# Nanobody variants against a bacterial DUF2283 domain-containing protein

Target, a DUF2283 domain-containing protein: MKLNYYPETDSLYIDLSERPSVESREVSEGVVLDYDAQGNLVGIDIDNASKKVQLKELILSKLPGKVQTIAAWRIAT

Starting nanobody binder (both chains numbered sequentially): EVQLVESGGGLVQAGGSLRLSCAASGFTVSNAKVTWYRQAPGKEREWVAAIYSPNLTIYADSVKGRFTISRDNSKNTVYLQMNSLKPEDTAVYYCNVRRWDENGELKMYWGQGTQVTVSS

Folding the sequences together gives this model.
Amino acid sequence: MKLNYYPETDSLYIDLSERPSVESREVSEGVVLDYDAQGNLVGIDIDNASKKVQLKELILSKLPGKVQTIAAWRIAT
Amino acid sequence: EVQLVESGGGLVQAGGSLRLSCAASGFTVSNAKVTWYRQAPGKEREWVAAIYSPNLTIYADSVKGRFTISRDNSKNTVYLQMNSLKPEDTAVYYCNVRRWDENGELKMYWGQGTQVTVSS
């Protein structure tokens, strides 16, 4: 699972699977779910993310498998 | 190589119409989310409209009912039809796509932008 924040647009893409998205549904203003051909969720696309999601805190609890930390969040203008 | 080229901007009177084009190369628009953003001088870039595969279109509240995003797969081009234009629509309009690169990163690509100026 990959969280991709794009400061330029204040958008967040949560990538849940490597399978391609073939259908999307808007579930609320600027929140879109991406599905594969089998109807499984593969992504979540959030516009204006800082107004909708707490971006400064991420807590992971009881996830299976490895946790790999990518280089620290760079606070840039 | 992913490239986006916007065109169709210009000077138009309030109440007028313009159609912007976002011509894509290096990927197929039929399989992509293509988004229009705009940026006025001294302001933050603003989300305007997006088209998702196959047919979902979504709009910012400020343009809903006036702007229509569409796709022509045969020309690999996304359009933004802008009707009932207002001076506050004055901005540089950019199209944008996110694509997986060779390293598995979901990279953001921009066009050069096209200027829209709406005179009162």
């Amino acid at each position: 699972m990959k969280l991709n924040y794009y400061p330029e647009t204040d958008s967040l893409y949560i990538d849940l699977s490597e399978r391609p998205s073939v259908e999307s549904r808007e579930v609320s203003e600027g929140v879109v779910l991406d599905y594969d051909a089998q109807g499984n969720l593969v992504g979540i696309d959030i516009d204006n993310a800082s107004k909708k999601v707490q971006l400064k805190e991420l807590i992971l609890s009881k996830l299976p498998g490895k946790v790999q930390t990518i280089a620290a969040w760079r606070i840039a203008t | 190589e992913v490239q986006l080229v916007e065109s169709g901007g210009g000077l138009v009177q309030a109440g007028g119409s313009l159609r912007l084009s976002c011509a894509a190369s290096g990927f197929t628009v039929s399989n992509a989310k293509v988004t229009w953003y705009r940026q006025a001088p001294g302001k933050e870039r603003e989300w305007v409209a997006a088209i998702y595969s196959p047919n979902l279109t979504i709009y910012a509240d400020s343009v809903k009912g006036r702007f229509t995003i569409s796709r022509d797969n045969s020309k690999n081009t996304v359009y933004l039809q802008m009707n009932s234009l207002k001076p506050e629509d004055t901005a540089v309009y950019y199209c944008n796509v996110r694509r997986w690169d060779e390293n598995g990163e979901l990279k953001m690509y921009w066009g050069q932008g096209t200027q829209v100026t709406v005179s009162s």

All structures and effects on binding here were computed predictions, not measurements.

## 1. R99F + W100R

Applied to the starting design, R99F + W100R was predicted to favor binding. In CDR3, W100 had rested against target D15. R100 formed a salt bridge with that aspartate, hydrogen-bonded to the target's S17 backbone and touched its E18. Position 99 had no lasting contact either way, so the charge pairing was the likelier cause. The binder's W110 also gained packing with target E8, while its L106 lost a hydrogen bond to target Y6. This variant became the running best.

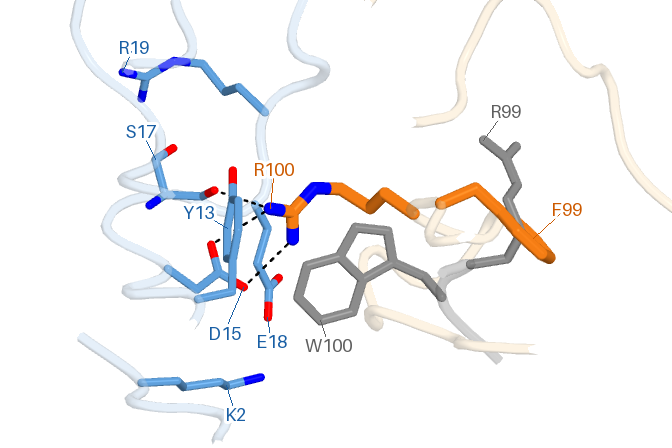
W100R and R99F near target D15, S17 and E18, with old side chains in gray, new ones in orange and target residues in blue. Here and below, any dashes link polar atoms that lie close in one sampled model; a bond that most other predictions lack is treated as absent in the text.

## 2. L56M + R98H

The L56M + R98H variant's modelled engagement with the target faded. In CDR2, methionine kept leucine's contacts with target S24, R25, E26 and V32. In CDR3, R98 had lain against target Y6 and Y13 and formed a salt bridge with D45, whereas H98 retained only Y6. Histidine, shorter and mostly uncharged, was probably a poor substitute.

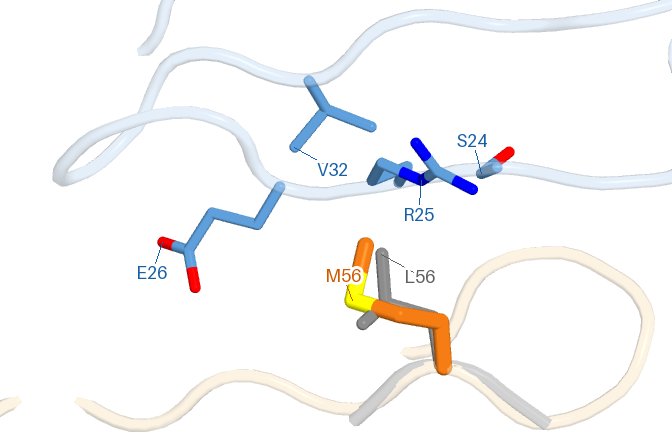
L56M beside target S24, R25, E26 and V32.

## 3. L56V + L106I

The L56V + L106I form was predicted to perform worse than the running best. V56 still reached target S24 but gave up R25, E26 and V32. In CDR3, I106 touched target Y13 as leucine had, which pointed to valine's shorter reach as the more likely problem.

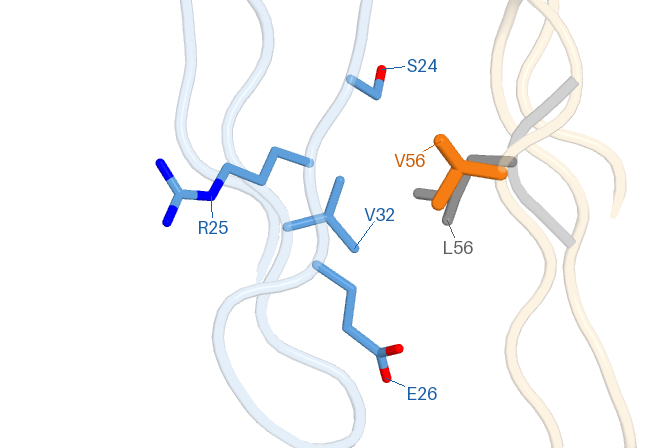
L56V with target S24, R25, E26 and V32.

## 4. R98Y + R100S

The forecast for R98Y + R100S was much worse. The mutations removed the arginines that had paired with target D45 and D15. Losing both charges against an acidic surface was a plausible cause, but the complex could not be placed reliably enough to read new contacts.

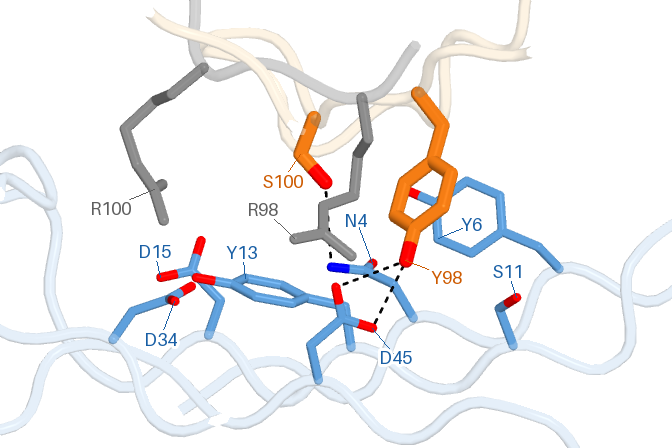
R98Y and R100S near target Y6, Y13, D15 and D45.

## 5. L56V + R100W

L56V + R100W within the binder's interface strongly disfavored predicted binding. V56 again touched only target S24. W100 lay against target Y13, giving up arginine's salt bridge to D15 and its contacts with S17 and E18. The aromatic contact apparently could not make up for these losses, even with binder L106 now meeting target Y6.

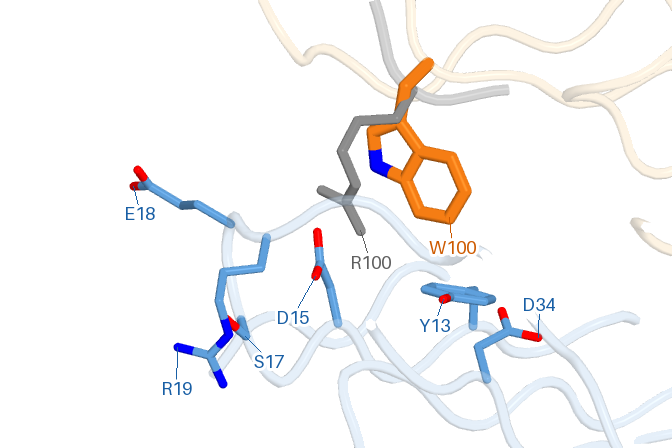
R100W among target Y13, D15, S17 and E18.

## 6. I58F + R98E

I58F + R98E was expected to impair binding severely. I58, in CDR2, had touched target E26, and R98 had paired with target D45. Glutamate at 98 would be likely to repel that aspartate, but no dependable binding geometry emerged, and the phenylalanine's role stayed unknown.

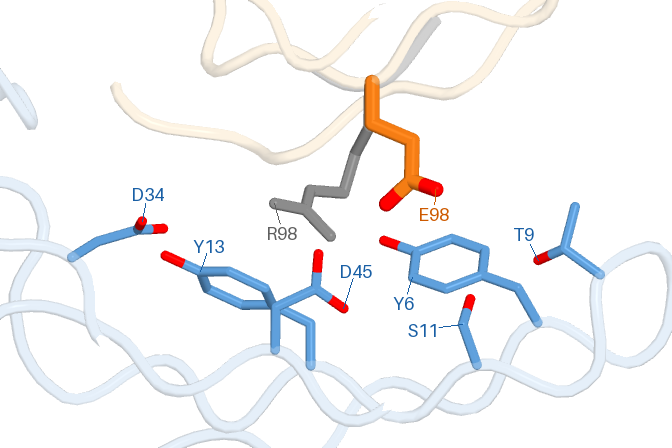
R98E near target Y6, Y13 and D45.

## 7. L56G + I58Y

Applied to the running best, L56G + I58Y heavily disfavored binding in the prediction. Glycine, lacking a side chain, lost leucine's whole patch on the target. Y58 kept contact with target E26, hydrogen-bonded to its backbone and reached V32, but seemingly did not compensate. Binder R98 also came away from target Y13.

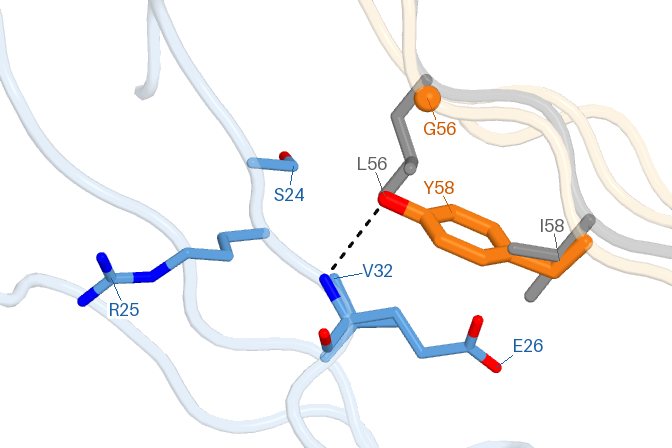
I58Y and L56G facing target S24, R25, E26 and V32.

## 8. I58T + L106F

The I58T + L106F variant's computed engagement intensified. L106 had touched only target Y13, while F106 reached Y6 as well, plausibly because a broad ring suited the two tyrosines. T58 kept the contact with target E26. In the binder's framework, W47 gained contact with target E29 and G30, and D61 a backbone hydrogen bond to E29. Binder K33 and R100 lost packing with target D45 and E18 respectively, but kept their salt bridges. Neither mutation could be credited alone, and both entered the running best.

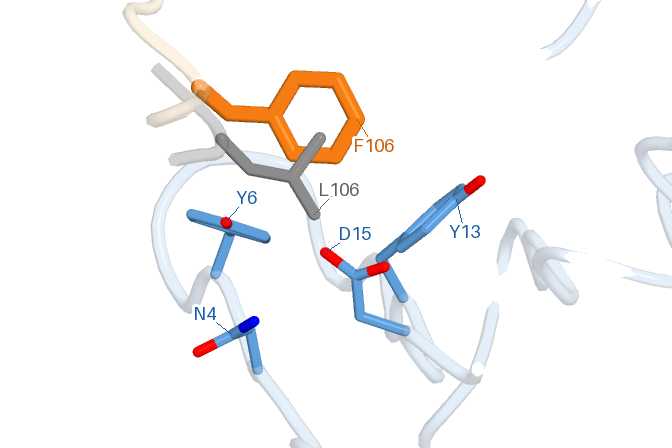
L106F beside target Y6 and Y13.

## 9. T58Y + R98Y

The T58Y + R98Y form was predicted to perform far worse than the running best. Y58 extended from target E26 to G30 and V32 and hydrogen-bonded to D47. Y98 kept contact with target Y13 and hydrogen-bonded to Y6, but lost the D45 salt bridge, and binder F106 left Y6. The added contacts seemed a poor trade for that charge pair.

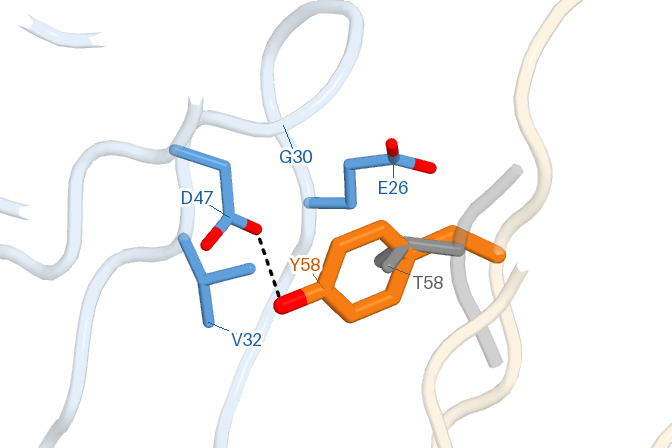
T58Y with target E26, G30, V32 and D47.

## 10. S53E + R98N

In brief, predicted binding for S53E + R98N was far weaker. In CDR2, S53 had only grazed target S24, whereas E53 hydrogen-bonded to it through the main chain. N98 held neither target Y13 nor D45, and binder Y52 moved its hydrogen bond from target D45 to D47. Weakened anchoring at D45 may have outweighed the new bonding.

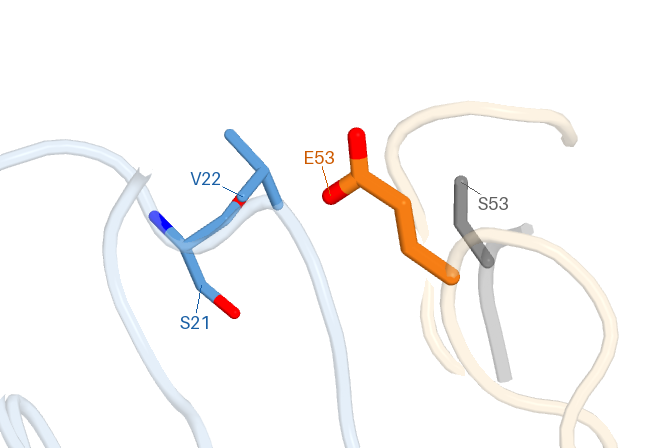
S53E near target S21 and V22.

## 11. R98S + R100N

R98S + R100N within CDR3 strongly disfavored modelled binding. Neither short, neutral side chain kept a stable contact, so the salt bridges to target D45 and D15 disappeared. Binder Y52 lost its hydrogen bond to D45, and F106 lost target Y13, suggesting that the arginines also helped to seat other interface residues.

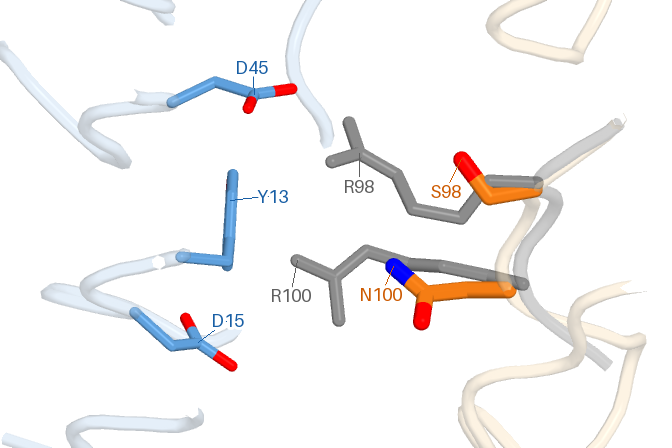
R98S and R100N opposite target Y13, D15 and D45.

## 12. K33R + R100K

K33R + R100K was predicted to impair binding greatly. In CDR1, R33 kept lysine's salt bridges with target D45 and D47, and K100 still paired with target D15. However, binder W47 lost target E29, G30 and its hydrogen bond to D47, while binder S53 and P54 gained contacts at target S24 and E23. Preserving charge was evidently not enough, perhaps because the different shapes altered the fit.

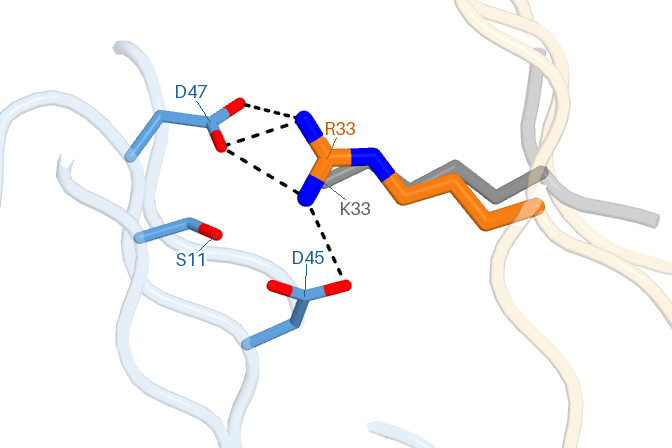
K33R with target S11, D45 and D47.

## 13. L56I + N96S

Applied to the running best, L56I + N96S was expected to disfavor binding sharply. I56 retained only target S24 from leucine's patch, and S96, at the base of CDR3, lost asparagine's faint contact with target T9. Binder F106 also left target Y6. The thinner packing may have mattered, but the two mutations' effects could not be separated.

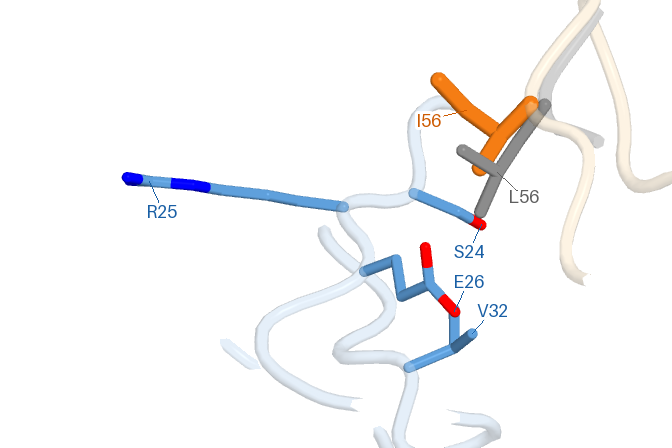
L56I against target S24, R25, E26 and V32.

## 14. T58I + M108A

The T58I + M108A variant's predicted engagement fell steeply. I58 touched target E26 as threonine had. In CDR3, M108 had spanned target Y6 and T9, but alanine reached only Y6. Binder W47 also lost target E29, G30 and its hydrogen bond to D47. Either the shortened side chain or the loosened framework contact could have contributed.

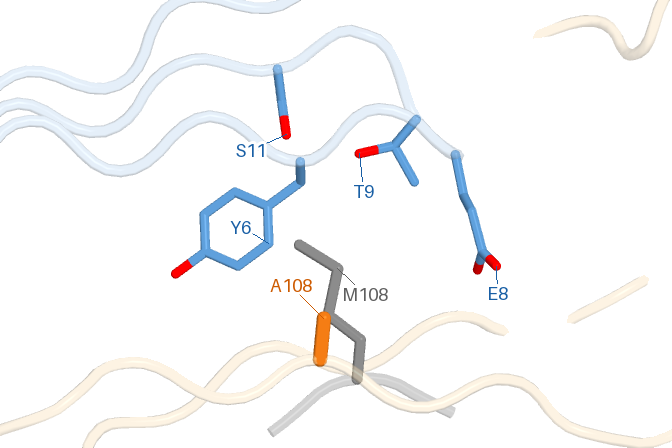
M108A near target Y6 and T9.

## 15. Y52Q + F106Y

The Y52Q + F106Y form performed far worse than the running best in the prediction. In CDR2, Q52 kept target V32 and the hydrogen bond to D45, but lost the ring's packing with S24 and D45. Y106 touched the same target tyrosines as phenylalanine. The missing ring at 52 was one possible cause, though these modest changes did not fully explain so large a drop.

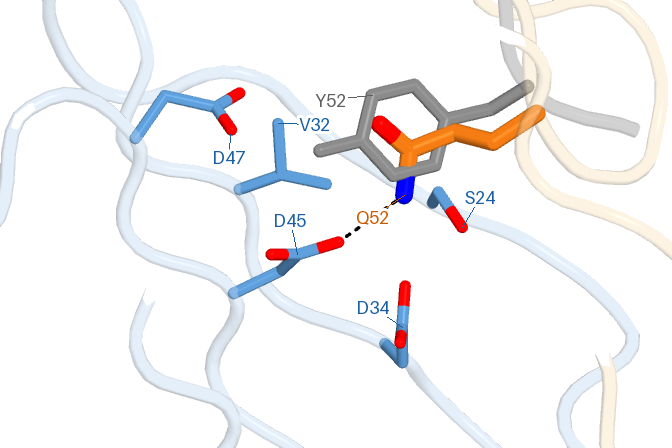
Y52Q among target S24, V32 and D45.

## 16. P54S + L56I

In a word, the prediction for P54S + L56I was better. In CDR2, P54 had merely brushed target V22, whereas S54 touched E23 and hydrogen-bonded to S24. I56 held target S24, R25 and V32, giving up only E26, and binder Y52 lost S24. Isoleucine reached further here than in variant 13, perhaps because replacing the rigid proline let the loop settle differently. Both mutations entered the running best.

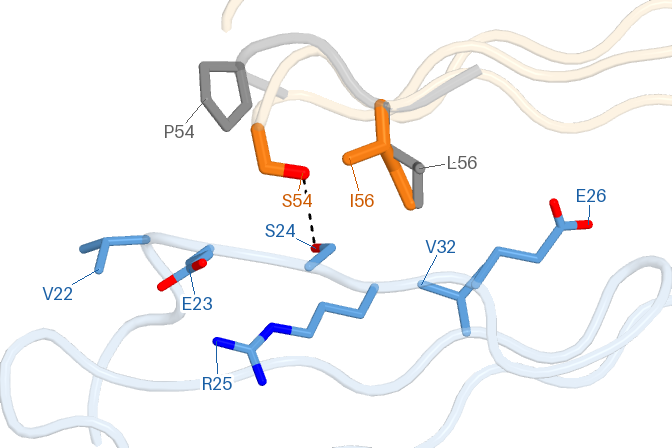
L56I and P54S along target V22 to E26, with V32 nearby.

## 17. N96D + E105Y

N96D + E105Y within CDR3 markedly disfavored computed binding. E105 had formed a salt bridge with target K2, which neutral tyrosine only skimmed. D96 sat closer to target T9, but binder W110 lost T9 and its hydrogen bond to target E8, and F106 lost target Y6. Both the broken charge pair and the disturbance around T9 were plausible causes.

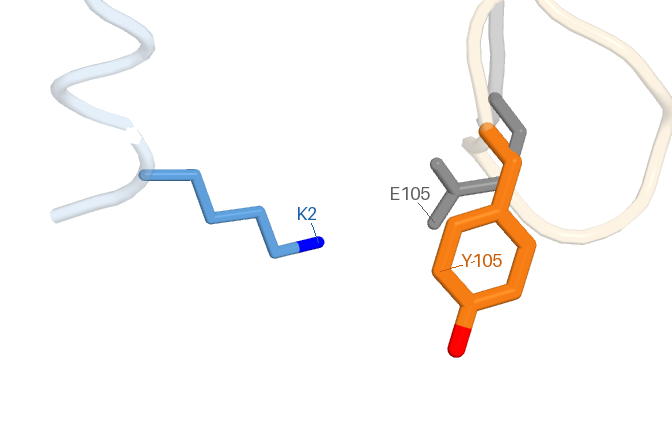
E105Y beside target K2.

## 18. N96R + M108A

N96R + M108A was predicted to impair binding badly. R96 pressed against target T9, but A108 lost methionine's hold on both Y6 and T9. The binder shifted on the target, and its F106 left Y6. As in variant 14, alanine may have been too small to fill this site.

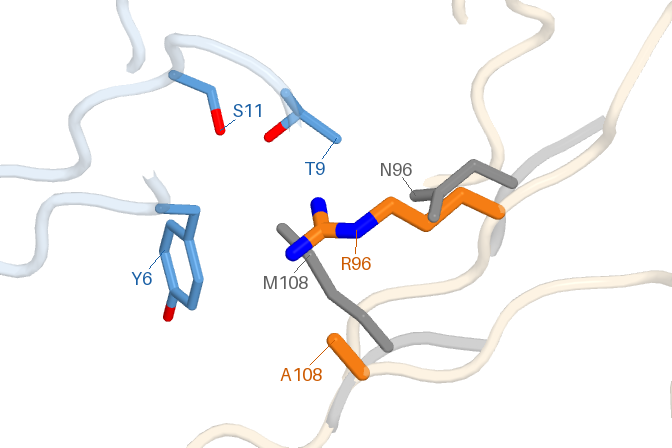
N96R and M108A near target Y6, T9 and S11.

## 19. N55G + R100W

Applied to the running best, N55G + R100W disfavored predicted binding. Position 55, in CDR2, had no lasting contact in either form. W100 again exchanged the salt bridge to target D15 for contact with Y13, which binder F106 lost. Together with variants 1 and 5, this suggested that arginine suited the site better than tryptophan.

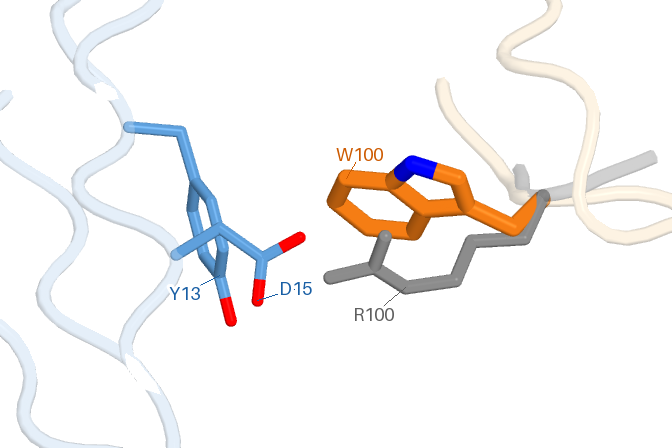
R100W with target Y13 and D15.

## The final design and what the target wants

Variant 16 was the overall best, carrying P54S + L56I + I58T + R99F + W100R + L106F. It was predicted to bind far better than the starting design, with a confidently modelled interface.

Final binder: EVQLVESGGGLVQAGGSLRLSCAASGFTVSNAKVTWYRQAPGKEREWVAAIYSSNITTYADSVKGRFTISRDNSKNTVYLQMNSLKPEDTAVYYCNVRFRDENGEFKMYWGQGTQVTVSS

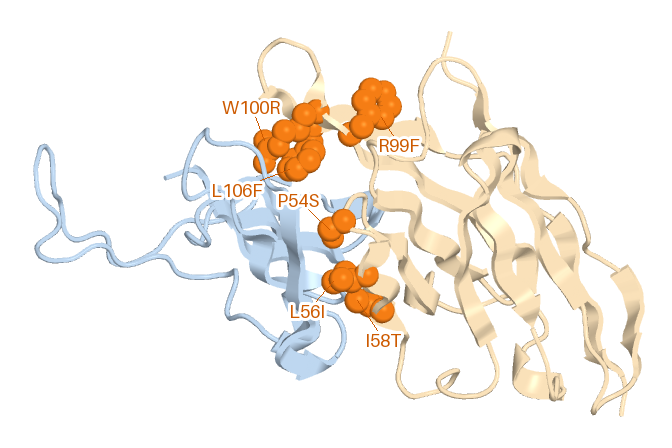
The whole final complex, with the target in pale blue, the binder in pale orange and side chains that differ from the start as orange spheres.

The predictions favored positive side chains facing the target's aspartates: binder K33 at D45 and D47, R98 at D45, and R100 at D15. Binder E105 supplied the opposite charge for target K2. Every variant that replaced R98 fared worse, although each carried a second mutation.

They also favored bulky, largely nonpolar side chains around the charges. Binder F106 covered target Y6 and Y13, M108 spanned Y6 and T9, and framework W47 and W110 met the target around D47 and E8 respectively. In CDR2, the preferred set was aromatic Y52 at target V32 and D45, small polar S54 and T58 at target S24 and E26, and aliphatic I56 at target S24, R25 and V32. Isoleucine at 56 was favored only in the company of S54.

The changes to avoid, on these predictions, were removing or reversing the paired charges, swapping lysine and arginine at 33 and 100 together, and shrinking 56 or 108. Variants with a large ring at 58 also fared poorly, even when it added contacts.